Designing a Helical Minibinder Against a HicB Antitoxin

A protein surface rich in carboxylates and exposed backbone is already well served by water, and a binder must compensate for whatever hydration it displaces. The site considered here, on a HicB family antitoxin of a type II toxin-antitoxin system from Bacillales, poses this problem. Its strands, loops and neighbouring helix mix acidic and polar residues with a few aliphatic and aromatic ones.

The target sequence is: MTILTYKGYTGVIDLDVDEGILHGEVVDLKDTITFQGETIPEMKKAFHDSVDDYLDFCASEGVQPEKPFSGNFMLRVGPRRHKFINKAALHSGESINVWASKKLMEAALDELEEVERHEKNDLEKV

The starting minibinder, of 64 residues, is: NEAARLFFLDIRFLFEKMMERGPQRYLGAKILRLADRFEREFGGILPPDSPILRLIAEFKEILQ

The two are predicted to dock like this:
Amino acid sequence: MTILTYKGYTGVIDLDVDEGILHGEVVDLKDTITFQGETIPEMKKAFHDSVDDYLDFCASEGVQPEKPFSGNFMLRVGPRRHKFINKAALHSGESINVWASKKLMEAALDELEEVERHEKNDLEKV
Amino acid sequence: NEAARLFFLDIRFLFEKMMERGPQRYLGAKILRLADRFEREFGGILPPDSPILRLIAEFKEILQ
């Protein structure tokens, strides 16, 4: 998992095995911003350049650049899970939004802590 | 010509994303800008009937 950050934007990298290059994309935007390269240093530069190009385009058009991570997103959990989530929120005395956002944040922090441990362990084994 | 291949792959990837997600103002403008640059940089180097040059021209036609 490779995640890049620049000026508040987040890029993720993927390998195109068929073409033998790396592809990247800026996440959580309606606009599509991609970048590519053959090496990780090239990808870092391409990411920065692509974000700057997007910002320059917005400025030239007189429009505000889209900001990622608005705090709003839709989950389609299905009717069964929706009922369970609602019951849990009611039991805790919280709205679905409050209860779910707390649980999602807890799960995200646990996941990121696990990723950090794996990355450190891999480096120590070298 | 490896430089031409890498440049074309970038344009093709952007165009494929546009076809998947629908037209977008920034994405469309970027594809057109890169396609124009590709033609300027490689149009005199590649054969006139190059499949790559034909595809670049098709991308521009669809976006214009």
């Amino acid at each position: 998992m490779t995640i890049l950050t620049y000026k508040g934007y987040t890029g993720v990298i993927d390998l195109d095995v068929d073409e033998g290059i790396l592809h990247g994309e800026v996440v959580d935007l309606k606009d599509t911003i991609t970048f590519q390269g053959e090496t990780i240093p090239e990808m870092k530069k391409a990411f920065h350049d692509s974000v700057d190009d997007y910002l320059d385009f917005c400025a030239s058009e007189g429009v505000q650049p889209e900001k990622p991570f608005s705090g709003n997103f839709m989950l389609r959990v299905g009717p069964r899970r929706h009922k369970f989530i609602n019951k849990a929120a009611l039991h805790s005395g919280e709205s679905i939004n409050v209860w779910a956002s707390k649980k999602l944040m807890e799960a995200a922090l646990d996941e990121l802590e696990e990723v950090e441990r794996h990355e450190k362990n891999d480096l120590e084994k070298v | 010509n490896e430089a031409a291949r890498l440049f074309f792959l970038d344009i093709r990837f952007l165009f494929e994303k546009m076809m998947e997600r629908g037209p977008q103002r920034y994405l469309g403008a970027k594809i057109l800008r890169l396609a124009d640059r590709f033609e300027r940089e490689f149009g005199g180097i590649l054969p006139p009937d190059s499949p790559i040059l034909r595809l670049i021209a098709e991308f521009k036609e669809i976006l214009q």

Helix 1 of the binder lies along the target's strands, while helix 2, beyond a short loop, reaches the target's helix. Each mutant is compared with the parent sequence, meaning the best design up to that point. All structures and outcomes here are predicted by computation, and none is measured by experiment.

1. The K30Y substitution places tyrosine in binder helix 2, where the lysine only grazes target T34, S50 and D53. The result is a large predicted loss, and the parent sequence is kept. The mutant cannot be placed on the target with confidence, so its contacts are unknown. A rigid ring may not fit where a flexible lysine does.

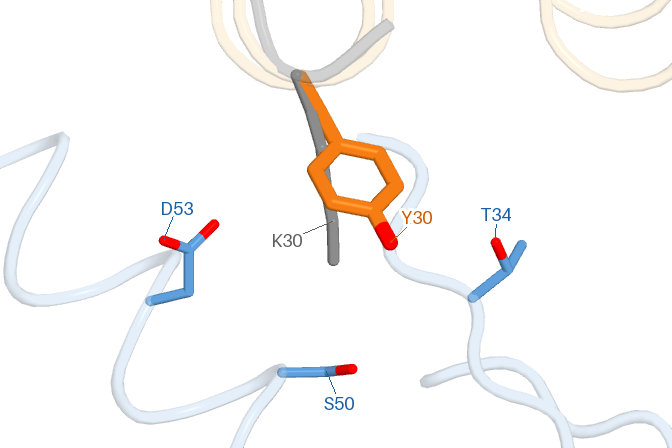
K30Y is shown with the old side chain in gray, the new one in orange, and target T34, S50 and D53 in blue. Only one of the repeated predictions is pictured each time, with dashes for its possible hydrogen bonds; the text goes by what most predictions agree on, which may be fewer bonds.

2. R33H replaces a helix 2 arginine that forms a salt bridge with target D53. It is predicted to be harmful and is set aside. The histidine makes no lasting contact, although binder K30 now pairs with target D53 and binder R25 rests against target E61. Histidine is mostly uncharged at neutral pH, so the likely cost is reduced positive charge beside an acidic helix.

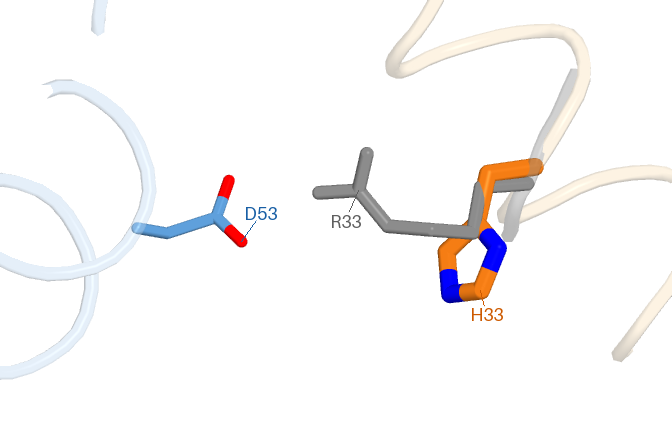
Binder substitution R33H is shown beside target D53.

3. G28R introduces arginine at a helix 2 glycine that has no stable contact with the target. The modelled interaction gets stronger, and this mutant becomes the parent sequence. The arginine has no steady partner either, but binder K30 now lies against target D53 and forms a salt bridge with it. The benefit appears indirect, perhaps from a steadier helix or from added positive charge near an acidic surface.

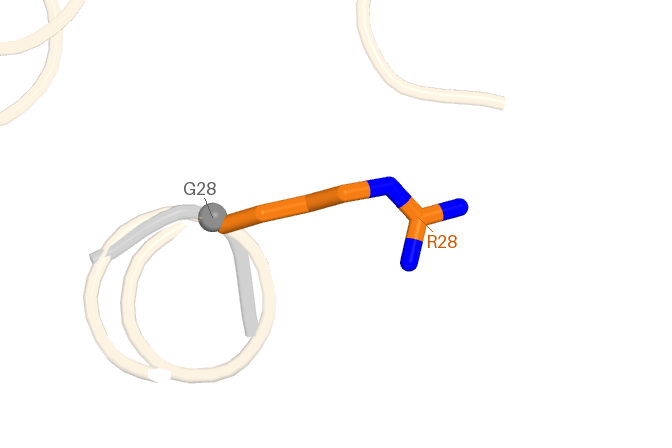
Binder substitution G28R is shown with no target residue close enough to draw.

4. In helix 1, F13H exchanges a phenylalanine lying against target H23 and T34 for a smaller, more polar ring. The change is predicted to be harmless, but brings no advantage and is not kept. Histidine touches the same residues, while packing is lost between binder L14 and target T34 and between binder K30 and target D53. Either flat ring seems able to cover this patch.

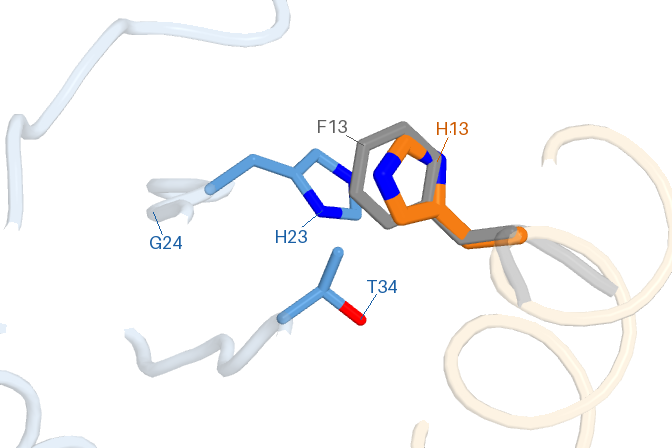
Binder substitution F13H is shown with target H23, G24 and T34.

5. R25L alters the start of helix 2, where arginine leans on target F57 and pairs with target E61. The modelled interaction is essentially unchanged, and the parent sequence stands. Leucine keeps the F57 contact without the salt bridge. The backbones of binder Y26 and L27 gain hydrogen bonds to target D31, while binder Q24 loses its bonds to target K30 and T32. These changes may roughly cancel.

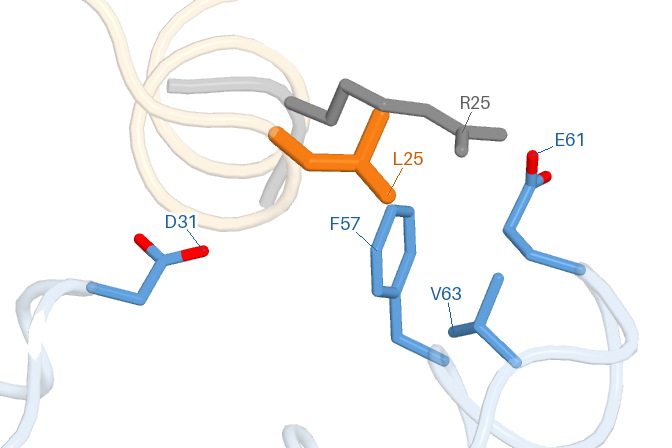
Binder substitution R25L is shown among target D31, F57, E61 and V63.

6. D10L replaces a helix 1 aspartate that sits against target Q36 and makes a backbone hydrogen bond to it. A predicted loss follows, so the aspartate stays. Leucine still touches Q36, but the hydrogen bond disappears, as does the packing of binder K30 against target D53. A short polar side chain may allow a closer approach to the strand than leucine does.

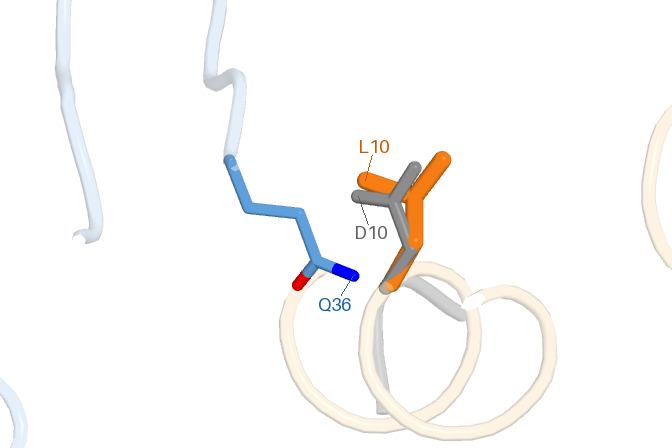
Binder substitution D10L is shown next to target Q36.

7. L6E puts a carboxylate in helix 1, where leucine contacts target E38 and makes a backbone hydrogen bond to target Q36. The modelled interaction gets much weaker, and the mutant is discarded. The glutamate finds no steady partner, and binder R5 and L9 lose their hold on target E19, although binder D10 gains a hydrogen bond to Q36. Repulsion from E38 plausibly displaces this end of the helix.

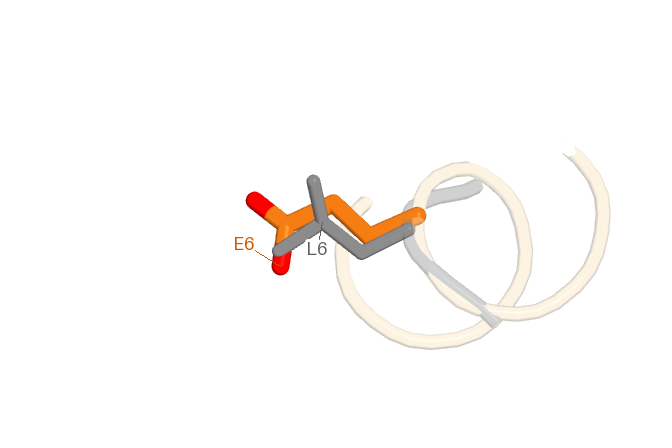
L6E is shown with the old binder laid onto the new pose and no target residue near enough to draw.

8. L9N changes the helix 1 leucine that covers target E19 and I21. This substitution is predicted to be harmful and is not carried forward. Asparagine makes no persistent contact, and binder L6 and D10 lose their backbone hydrogen bonds to target Q36. The hydrophobic contact probably helps hold the neighbouring turns against the strand.

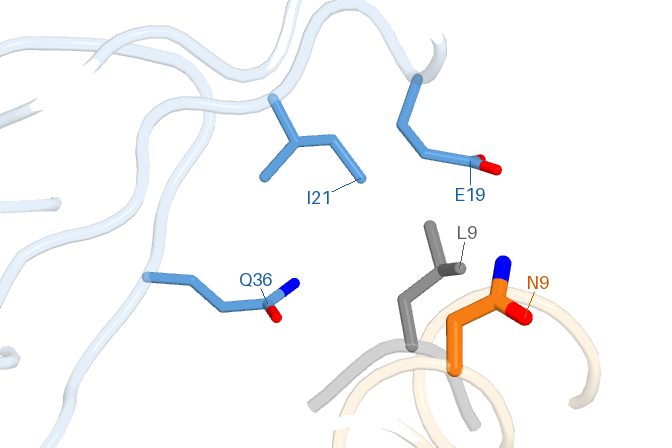
Binder substitution L9N is shown with target E19, I21 and Q36.

9. R33L puts a hydrophobic residue in place of the helix 2 arginine paired with target D53. The modelled interaction weakens, leaving the parent sequence as it is. Leucine does not engage the target, and binder Q24 loses its hydrogen bond to the backbone of target K30. Since leucine suits helices well, lost charge is the likelier cause, as with histidine.

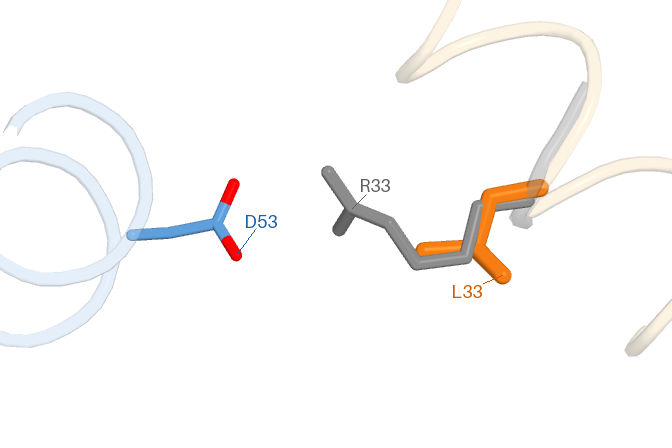
Binder substitution R33L is shown near target D53.

10. K17R exchanges one cation for another in helix 1, where lysine forms a salt bridge with target E25 and touches target T32. There is no appreciable predicted gain or loss, and lysine is retained. Arginine reproduces the same interactions, which suggests that either long, basic side chain can serve here.

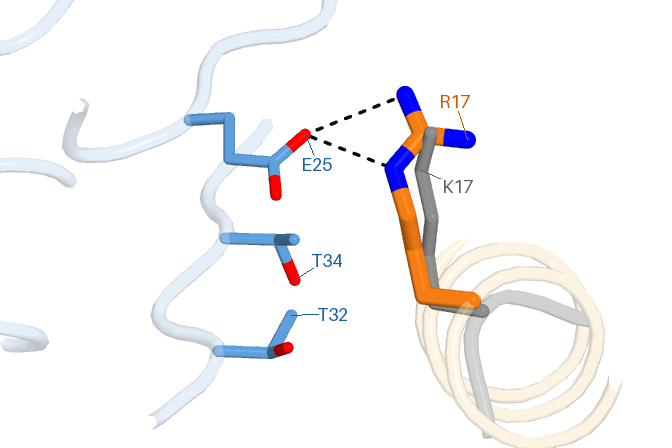
Binder substitution K17R is shown with target E25, T32 and T34.

11. K17P replaces the same lysine, the partner of target E25 and T32, with proline. It is predicted to be very harmful and is dropped. Proline still touches T32 and binder F13 gains contact with target Q36, but the salt bridge is gone. Binder D10 also loses its backbone bond to Q36, and binder K30 its packing against target D53. Lacking an amide hydrogen, proline probably distorts the helix as well as removing the charge.

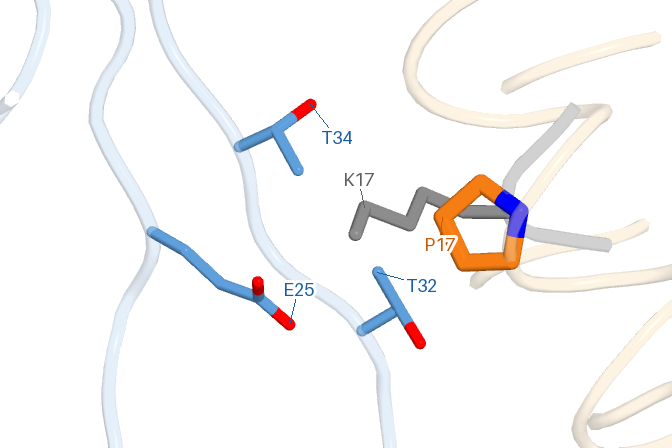
Binder substitution K17P is shown beside target E25, T32 and T34.

12. Near the start of helix 1, R5H replaces an arginine that forms a salt bridge with target E19. The outcome is a predicted loss, and arginine remains. Histidine only brushes E19, while binder D10 loses its backbone bond to target Q36 and binder K30 lets go of target D53. The shorter, largely neutral side chain seems to lack the reach and charge that this glutamate favors.

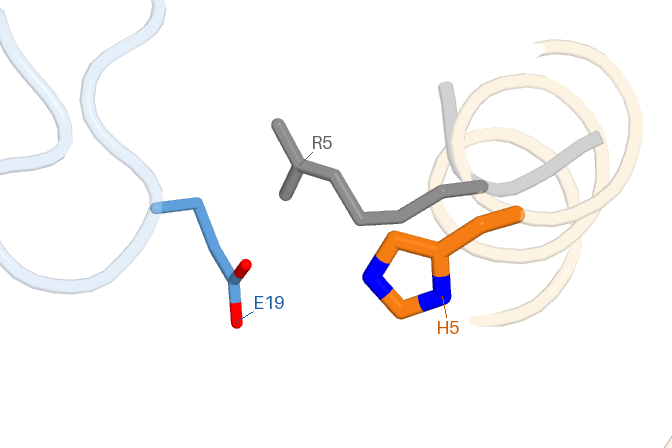
Binder substitution R5H is shown next to target E19.

13. A29L enlarges a helix 2 alanine that rests against target F57. The modelled interaction gets weaker, so the parent sequence is unchanged. Leucine also meets F57, and binder K17 gains packing against target E25, but binder Y26 no longer touches target I33. The added bulk may prop helix 2 away and unseat the nearby tyrosine.

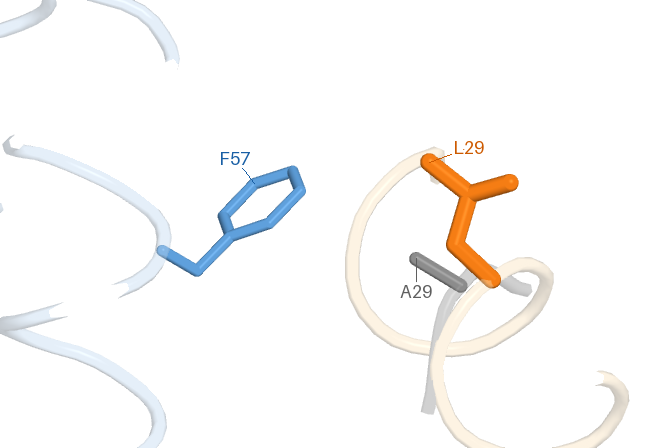
Binder substitution A29L is shown with target F57.

14. L27H places histidine early in helix 2, where leucine touches target T32. It is predicted to be harmful and is not adopted. Histidine keeps that contact and hydrogen-bonds to target D31 through side chain and backbone, while binder L14 and K17 gain packing. However, binder R21 loses its bond to T32, and binder Q24 its bonds to the backbone of target K30 and T32. Accommodating the ring may cost more than the new contacts return.

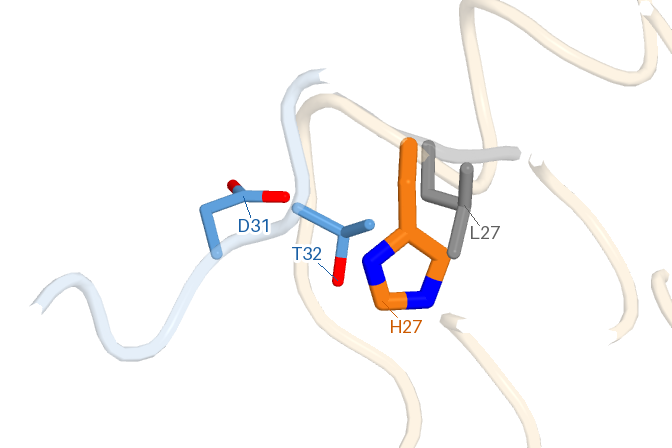
Binder substitution L27H is shown with target D31 and T32.

15. L27A trims the same leucine, against target T32, to a methyl group. This gives a predicted gain, and the substitution joins G28R in the parent sequence. The alanine backbone bonds to target D31, binder L14 reaches T32, and binder F13 and K17 settle against target E25. In exchange, binder K17 leaves T32, binder R21 loses its salt bridge with E25, and binder Q24 its bond to the backbone of target K30. Given the histidine result, a small side chain probably lets the binder sit more comfortably against this loop.

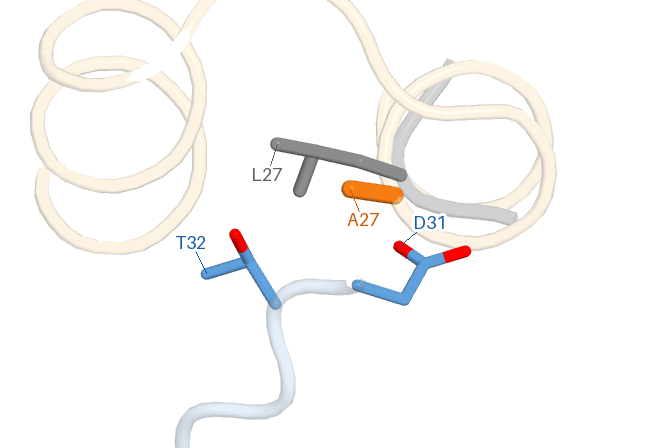
Binder substitution L27A is shown beside target D31 and T32.

16. Q24H changes the binder's connecting loop, where glutamine touches target D31 and hydrogen-bonds to the side chain and backbone of target T32. It is predicted to be helpful and is carried forward. Histidine lies against target K30 and D31 and bonds to the backbone of that lysine. Binder R21 regains its salt bridge with target E25 and bonds to the backbone of target V26, while binder A27 touches T32. The ring may fit the target loop while leaving T32 accessible to neighbouring residues.

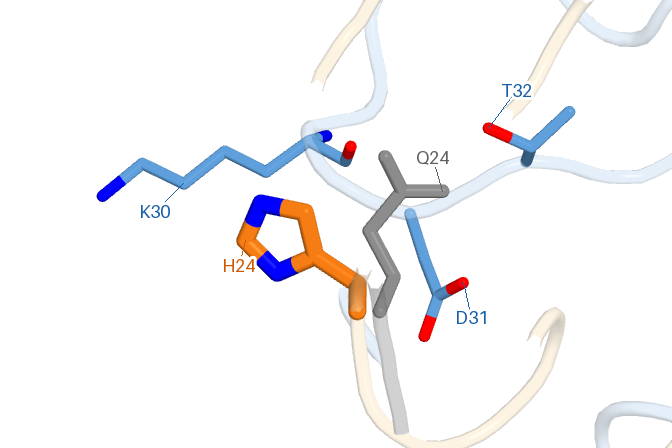
Binder substitution Q24H is shown with target K30, D31 and T32.

17. R21F replaces an arginine late in helix 1 that pairs with target E25, touches target T32 and hydrogen-bonds to the backbone of target V26, L29 and D31. The modelled interaction becomes weaker, and arginine is kept. Phenylalanine makes no steady contact, presumably because a nonpolar ring cannot satisfy a carboxylate and a cluster of backbone carbonyls.

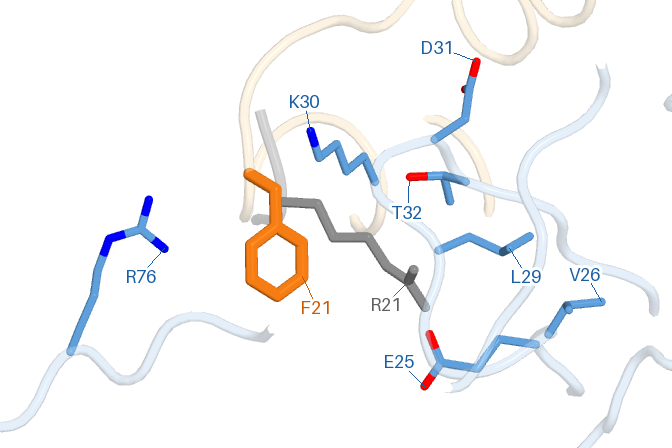
Binder substitution R21F is shown among target residues including E25, V26, L29, D31 and T32.

18. R33K substitutes lysine for the helix 2 arginine that pairs with target D53. The exchange is predicted to be harmless, with no clear gain, and the parent sequence stands. Lysine forms no lasting salt bridge, so direct contacts do not explain why it fares better than histidine or leucine. Together, these mutants suggest that positive charge here matters more than a fixed ion pair.

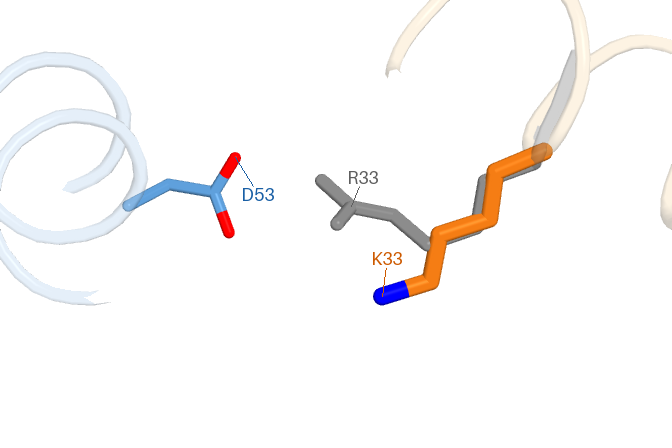
Binder substitution R33K is shown near target D53.

19. Y26L replaces a helix 2 tyrosine that nestles among target I33, D53, Y54 and F57, hydrogen-bonding to D53 and, through its backbone, to target D31. The predicted loss is large, and tyrosine stays. Leucine touches D31, Y54 and F57, but misses I33 and D53 and makes no hydrogen bond. Binder R25 and A27 lose packing against target F57 and T32, which binder R33 and M18 respectively now touch. The pocket appears to need tyrosine's combination of reach, aromatic surface and hydroxyl group.

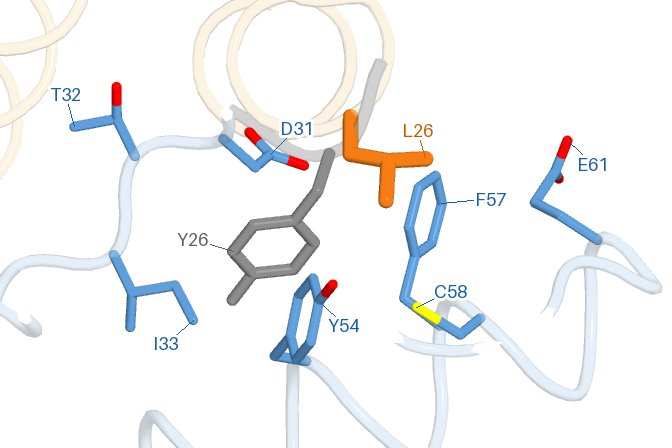
Binder substitution Y26L is shown among target residues including D31, I33, Y54 and F57.

The best design overall carries Q24H, L27A and G28R. It shows a large predicted gain over the starting design, and its interface is modelled with confidence.

Its sequence is: NEAARLFFLDIRFLFEKMMERGPHRYARAKILRLADRFEREFGGILPPDSPILRLIAEFKEILQ

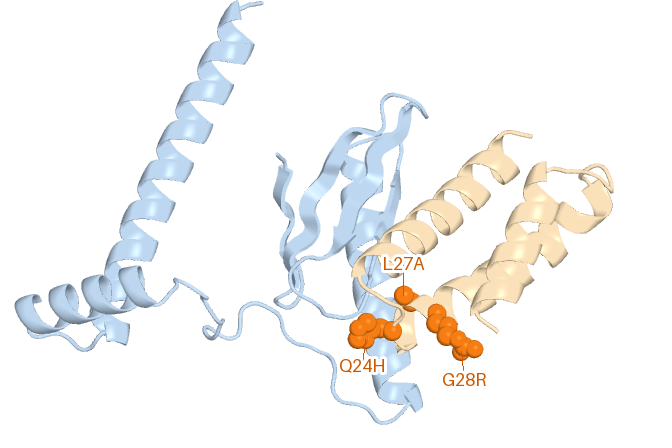
The final complex is shown with the target in pale blue, the binder in pale orange, and the side chains that differ from the start as orange spheres.

The predictions favor a binder anchored by tyrosine at position 26, in the pocket formed by target I33, D53, Y54 and F57. Around it they prefer small residues, with alanine at binder positions 27 and 29, and histidine at position 24 against the target loop. Arginine is preferred to glycine at position 28, even without a direct contact. Along helix 1, they favor leucine at positions 6 and 9 and aspartate at position 10, which together appear to keep the binder seated against target Q36. Position 13 accepts phenylalanine or histidine.

The predictions also favor positive charge facing the target's carboxylates: binder R5 at target E19, binder R21 and a lysine or arginine at position 17 at target E25, and binder K30 and a basic residue at position 33 near target D53. The salt bridge from binder position 25 appears dispensable, since leucine serves about as well. They argue against negative charge at position 6, a small polar residue at 9, leucine at 10, proline at 17, bulky replacements at 27, 29 or 30, and neutral residues at 5, 21 or 33.